The site on this target, a winged helix-turn-helix domain-containing protein from Micrococcales, poses a problem of mixed chemistry. Its helices and an adjoining loop set hydrophobic side chains among acidic and basic ones, so a binder must cover the greasy patches while accommodating both kinds of charge.

Target sequence: MAEVQTNPVAWETLLDLAAFDGPRHVRLELAVRDAVATGRLPAGAALPPSRLLAASLGVSRWVVTEVYGRLAAEGILDARTGSGTRVAARVGVAAARPEPQPVAP

Starting binder, a nanobody: QVQLQESGGGLVQPGGSLRLSCAASGSVSRIIATGWYRQPPGKQREWVATIFPGGRAYYADSVKGRFAISRDNAKNTVYLQMNDLKPEDTAVYYCNAILRGRQSWGQGTQVTVSS

This is the structural model for those sequences.
């Protein structure tokens, strides 16, 4: 299945963290958003399980889980129990109106 | 193309506040995220804060609790509110916009924190 084939395309090439600055979770979020916005990850495309992506990118699993969860909450990714994570069908839709954000302490 | 113009820098005493603005023009709908970076004297540029669509923001540890990034979509402007400024915050501050497949940078605004 195309969504389970992670080895033909190196994920560190598709999600180039070195292109961005900041801590790894910020850079990963930027990389995923950029890949979705440019169409390198099209609607419905499967992302690898968090453990596999973490290994491929050399980041902690917590970093990947955090980014997957945040992007799923915003509707960029679709994460379903037992079905894995994939790009949402409504890719490229402008972000919903901002909810109140924690003010920096 | 997106053009960014920073403003709001200046000289301020320790403990003071400044608000930086980053006005974006051009293809602003292509912006994925906006951030602030700074280059202290004699050091490499370092990340300060990033705001994503929907308003979620992240901060470098050195500025958490003192800086707040926000966005006014009607004016296409991102702000950095800097409170409790310290001499270590002295730097040229740059606005950065992440676009599809590239980045755009402002020219920078000087912030100097000195007695």
């Amino acid at each position: 299945m195309a969504e389970v084939q992670t080895n033909p395309v190196a994920w560190e090439t598709l999600l180039d963290l070195a292109a961005f600055d900041g801590p790894r979770h910020v850079r990963l979020e930027l990389a995923v958003r950029d890949a979705v916005a440019t169409g390198r990850l099209p609607a419905g495309a499967a992302l690898p399980p968090s453990r596999l992506l973490a290994a491929s990118l050399g980041v902690s699993r917590w970093v990947v889980t955090e980014v997957y969860g945040r992007l799923a909450a915003e509707g960029i990714l679709d994460a379903r129990t037992g079905s894995g994570t994939r790009v949402a069908a409504r890719v490229g839709v402008a972000a919903a109106r901002p909810e109140p954000q924690p003010v920096a302490p | 193309q997106v053009q960014l113009q920073e403003s709001g820098g200046g000289l301020v005493q320790p403990g003071g506040s400044l608000r930086l603005s980053c006005a974006a023009s051009g293809s602003v709908s292509r912006i994925i995220a906006t951030g602030w970076y700074r280059q202290p004297p004699g050091k490499q540029r370092e990340w300060v804060a990033t705001i994503f669509p929907g308003g979620r923001a992240y901060y470098a540890d050195s500025v958490k609790g003192r800086f707040a990034i926000s966005r006014d979509n009607a004016k296409n402007t991102v702000y950095l509110q800097m409170n409790d400024l310290k001499p270590e915050d002295t730097a040229v501050y740059y606005c950065n916009a992440i676009l599809r497949g590239r980045q755009s940078w402002g020219q920078g605004t000087q912030v100097t924190v000195s007695s």

Every binding outcome and structure here comes from a model, and none has been measured. Numbering is sequential along each chain rather than by an antibody scheme. A script picks the edits, always in the binder, and each mutant is built on and compared with the reference, the best design so far.

After G55E and Y58R, both in CDR2, the binder is predicted to lose affinity. Its Tyr58 lies against target His25, Val26 and Arg70, hydrogen-bonding to the arginine. In a shifted pose, Arg58 forms a salt bridge with target Glu29 but gives up His25 and Val26 and brings positive charge close to Arg70, a plausible cost. Position 55 has no lasting contact either way.

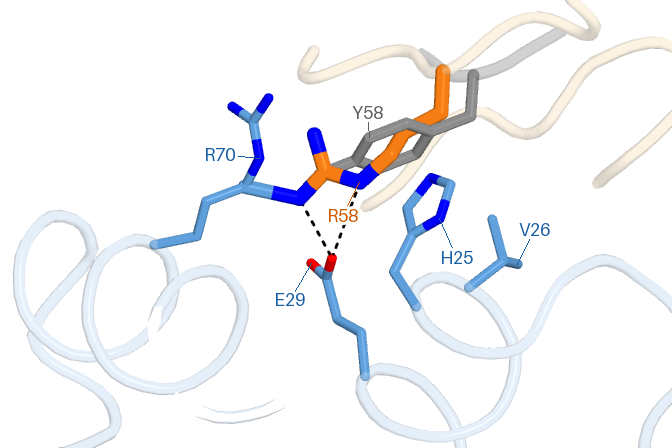
Y58R beside target His25, Val26, Glu29 and Arg70, with the old side chain gray, the new one orange and target residues blue. In every panel, a dashed line is a polar contact in that particular model; the text goes by what most predictions agree on, which may be fewer bonds.

A33L in CDR1 with Y58L may leave the binder about as potent as the reference, by prediction. Leu58 only grazes the tyrosine's partners, and Leu33 makes no stable contact. The pose moves, and new contacts, including binder Thr34 against target Leu30, perhaps compensate. The starting design remains the reference.

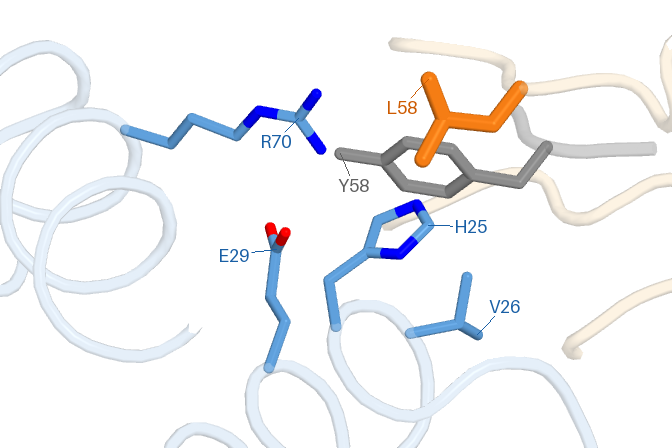
Y58L with target His25, Val26, Glu29 and Arg70.

Mutant G55T, R100L, G101H, modelled against the target: a large loss in affinity. In the reference CDR3, Arg100 rests on target Ala37 and the Gly101 backbone hydrogen-bonds to target Asp34. The mutant cannot be placed reliably. A side chain at 101 might crowd that close backbone approach, though the edits are not separable.

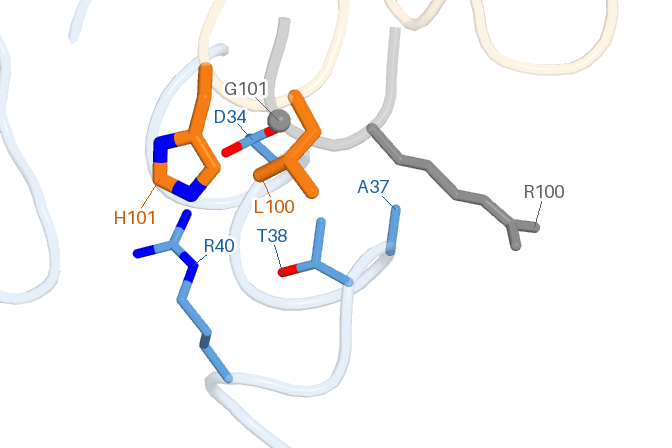
R100L and G101H near target Asp34, Ala37, Thr38 and Arg40.

The expected effect of P53W and G101L on affinity is strongly detrimental. Binder Pro53, in CDR2, sits against target Arg33, and both edits add bulk where the reference is compact. No dependable pose emerges, so crowding is only an inference, albeit one that fits both replacements of Gly101.

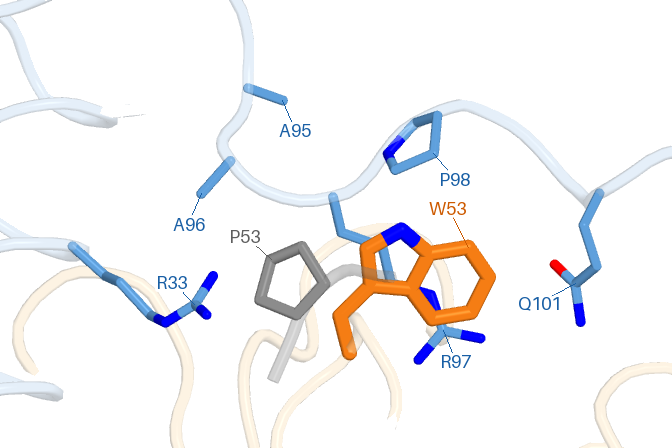
P53W with target Arg33 and nearby residues including Arg97 and Pro98.

Predicted binding strength for the F52Y, Y58E mutant is higher than for the reference. Glu58 hydrogen-bonds to target His25 and forms a salt bridge with Arg70, despite the nearby negative charge of Glu29. With the pose shifted, Tyr52 keeps the phenylalanine's contacts with target Glu29 and Arg33 but leaves Val26 and Leu30. Charge pairing with Arg70 would fit the series at 58, where arginine accompanies a loss, leucine parity and glutamate a gain, but no mutant isolates it. Both edits carry forward.

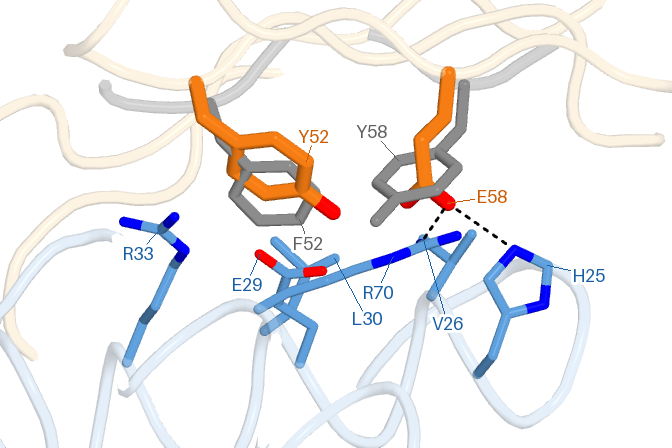
F52Y and Y58E among target His25, Val26, Glu29, Leu30, Arg33 and Arg70.

After Y52K and G54D, computed affinity falls sharply, and no convincing complex forms. Binder Gly54 has no regular partner, whereas Tyr52 covers target Glu29 and Arg33. Lysine could pair with the glutamate, but it lacks a flat ring and may be repelled by the arginine.

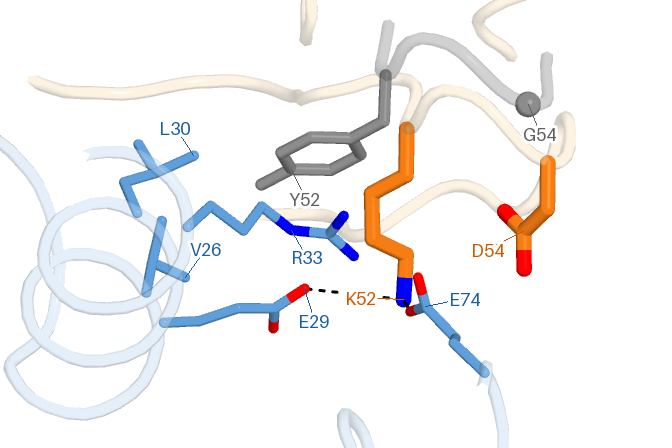
Y52K and G54D near target Val26, Glu29, Leu30, Arg33 and Glu74.

I32E, E58G and R100V may render the binder far less potent, the model predicts. In the reference, CDR1 Ile32 nestles against target Arg33, Asp34 and Ala37. These edits put an acid there, remove the side chain that pairs with target Arg70, and shorten the residue over Ala37. With no trustworthy pose, the loss cannot be apportioned.

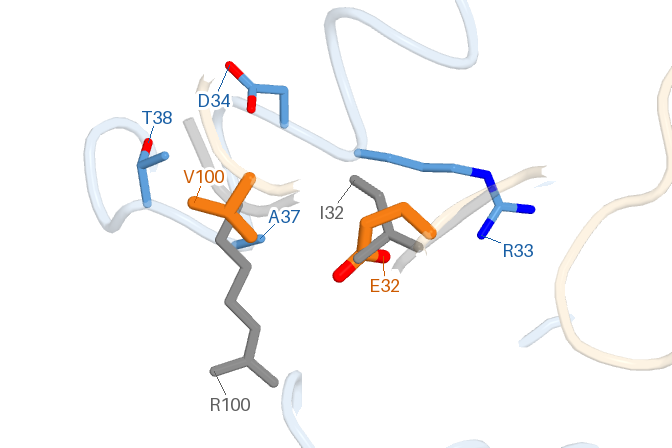
I32E and R100V beside target Arg33, Asp34, Ala37 and Thr38.

Mutant I32V, Y52F, R56G shows a large predicted loss in affinity. Binder Arg56, in CDR2, forms salt bridges with target Glu29 and Glu74 and lies along Arg70, although Arg70 and Arg33 share its charge. Glycine keeps almost none of this. The pose shifts, Val32 trades the isoleucine's partners for target Leu30, and Phe52 exchanges Arg33 for Val26 and Leu30. The new hydrophobic contacts apparently cannot make up the difference.

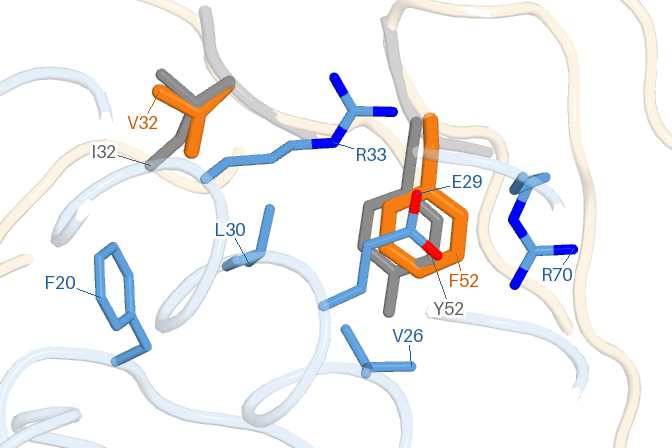
Y52F and I32V near target Val26, Glu29, Leu30 and Arg33, with the old binder laid onto the new pose.

The computed effect of Y52F with R56T on affinity is severely detrimental. Phe52 retains target Glu29 and Arg33 and adds Leu30, while Thr56 merely brushes Glu74. Since the ring keeps its partners, the missing salt bridges are the likelier cause.

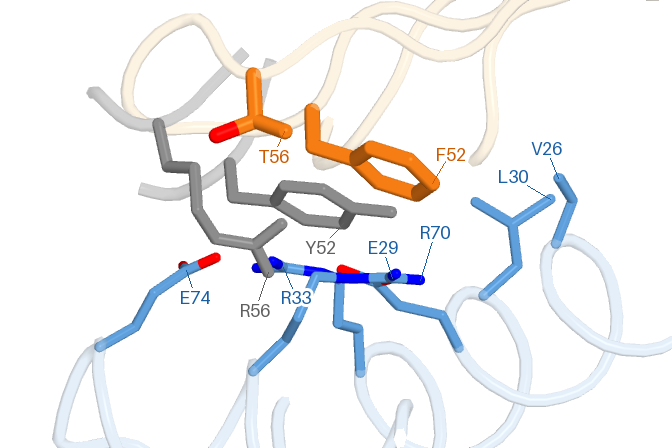
Y52F and R56T with target Glu29, Leu30, Arg33, Arg70 and Glu74.

Modelled binding strength for R56Q with I98P seems lower than for the reference. Glutamine is long and polar but neutral, and only skims target Arg70 and Glu74, which again points to lost charge pairing. In CDR3, Pro98 preserves the isoleucine's contacts with target Phe20 and Leu30. The pose also moves, breaking the hydrogen bond from binder Gln103 to the backbone of target Ala19.

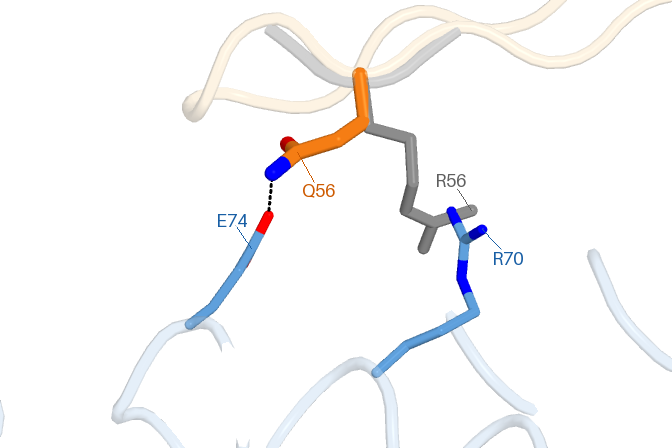
R56Q near target Arg70 and Glu74, with the old binder laid onto the new pose.

After Y52E, R56M and R100T, the binder is expected to lose much of its affinity. There is no reliable pose to inspect. Chemically, the edits put an acid where the ring meets target Glu29 and remove the positive charge paired with that same residue, so repulsion is a reasonable guess.

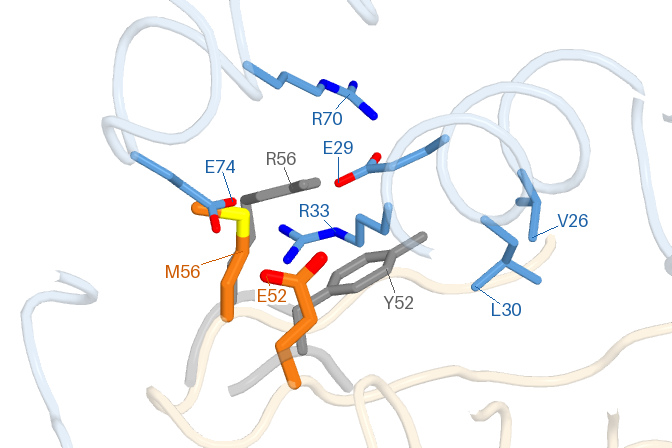
Y52E and R56M near target Glu29, Arg33, Arg70 and Glu74, with the mutant laid onto the earlier design's pose.

I32L and Y52T may make the binder much less potent, according to the model, which finds no settled placement. Leucine keeps the size and hydrophobicity of position 32, whereas threonine is probably too short to span target Glu29 and Arg33. Like lysine and glutamate at 52, it removes the aromatic ring.

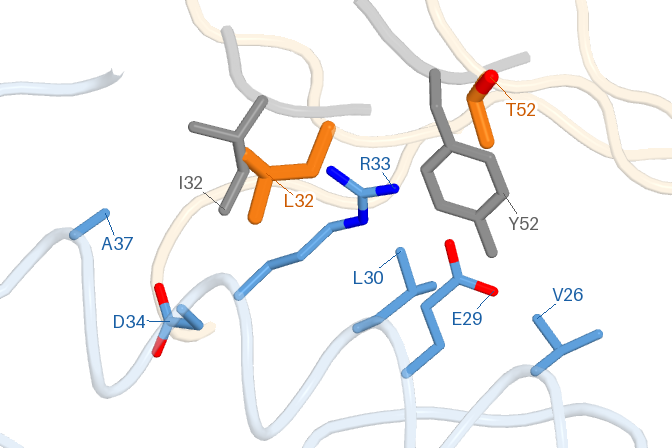
I32L and Y52T by target Glu29, Leu30, Arg33, Asp34 and Ala37.

Mutant L99I, R100P, modelled against the target: a gain in affinity. Ile99 just grazes target Asp34, as leucine does, and Pro100 takes over the contact with Ala37. The contacts do not explain the gain, though proline might stiffen CDR3 in a useful shape. This mutant becomes the reference.

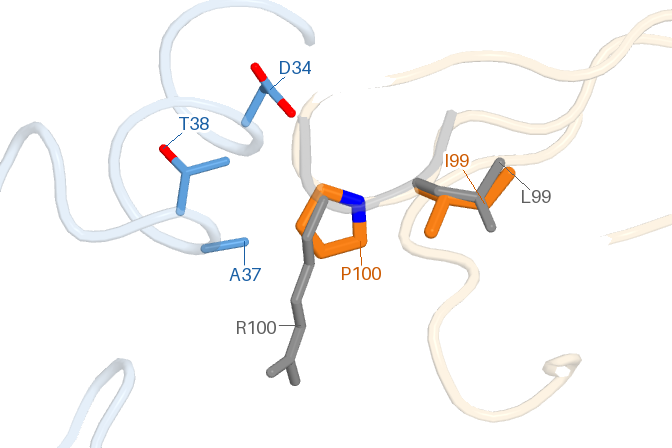
R100P and L99I alongside target Asp34, Ala37 and Thr38.

The predicted effect of I98H and P100L on affinity is heavily detrimental. His98 still meets target Phe20 and Leu30, and Leu100 reaches Thr38 as well as Ala37, while binder Ile32 loses Ala37. A polar ring may suit the hydrophobic patch poorly, and leucine gives up proline's rigidity. Either could outweigh the added contact.

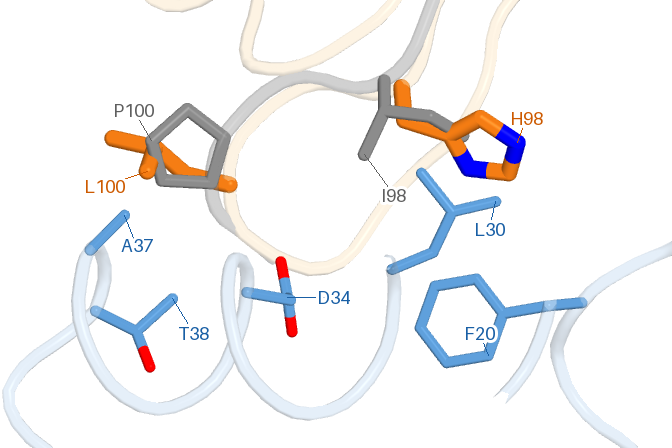
P100L and I98H with target Phe20, Leu30, Asp34, Ala37 and Thr38.

Computed binding strength for the G26R, P53S, I98V mutant seems higher than for the reference. Ser53 hydrogen-bonds to target Arg33, which Pro53 by now scarcely reaches. The smaller Val98 keeps target Leu30 but releases Phe20, which binder Gln103 picks up. Binder Tyr52 gains Leu30, and framework Trp105 meets target Asp21. Binder Arg26, in CDR1, has no persistent partner. The hydrogen bond and rearranged packing may both help, and all three edits carry forward.

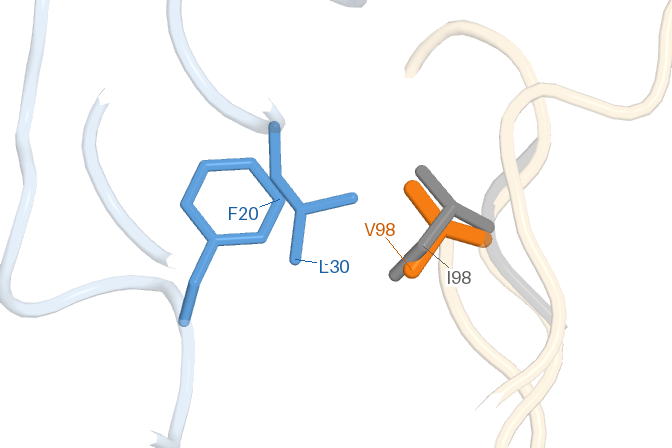
I98V next to target Phe20 and Leu30.

After I32L, Y52F and R56G, predicted affinity drops. Leu32 and Phe52 keep their predecessors' target partners, but Gly56 forfeits the salt bridge to Glu29 and hardly reaches Arg70. Binder Trp105 also leaves target Asp21. Losing Arg56 is again the most plausible explanation.

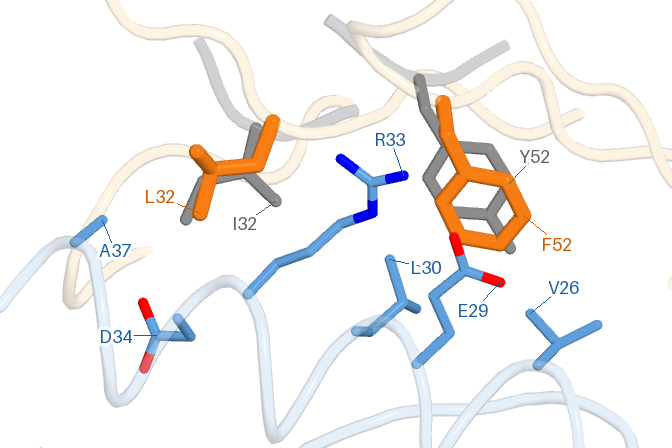
Y52F and I32L among target Glu29, Leu30, Arg33, Asp34 and Ala37.

I32E, A33P and V98P may render the binder far less potent in the prediction. Both prolines contact target Leu30, but Glu32 holds none of the isoleucine's partners, perhaps because target Asp34 repels it. The pose shifts, and binder Tyr37 and Gln103 lose their hydrogen bonds to the backbone of target Asp21 and Ala19, respectively.

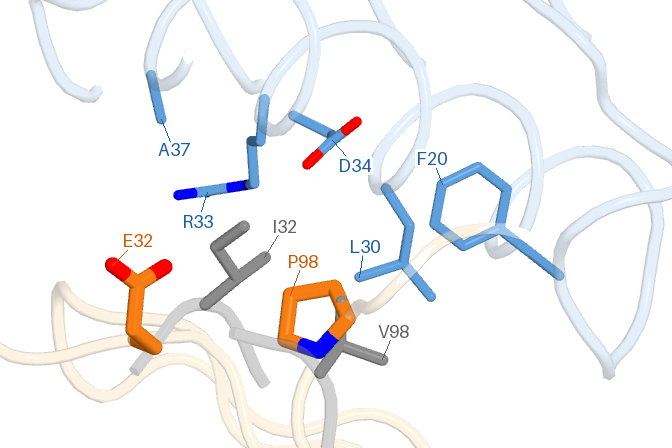
I32E and V98P near target Phe20, Leu30, Arg33, Asp34 and Ala37.

The best design overall carries G26R, F52Y, P53S, Y58E, I98V, L99I and R100P. It is predicted to bind far better than the start, with a confidently modelled interface.

Final sequence: QVQLQESGGGLVQPGGSLRLSCAASRSVSRIIATGWYRQPPGKQREWVATIYSGGRAEYADSVKGRFAISRDNAKNTVYLQMNDLKPEDTAVYYCNAVIPGRQSWGQGTQVTVSS

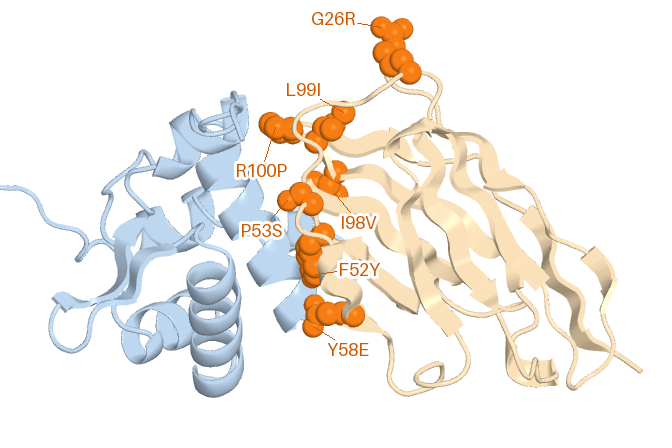
The whole final complex, target pale blue and binder pale orange, with side chains that differ from the start as orange spheres.

For this target, the predictions favor a CDR2 that answers each charge locally: binder Arg56 against target Glu29, Glu58 against Arg70 and His25, and a small polar Ser53 at Arg33. Binder position 52 appears to need an aromatic ring over target Glu29, Leu30 and Arg33. Compact nonpolar side chains suit the remaining helical surface, with binder Ile32 at target Arg33, Asp34 and Ala37, Val98 on Leu30, and Pro100 on Ala37, while Gly101 offers its backbone to Asp34. The target loop from Phe20 to Pro23 is covered by binder Gln103 and the framework aromatics Tyr37, Trp47 and Trp105.

The predictions argue against replacing binder Arg56, removing the ring at 52, placing an acid at 32 or adding bulk at 101, and more tentatively against arginine at 58 or histidine at 98. Because every mutant combines edits, each of these preferences remains an inference.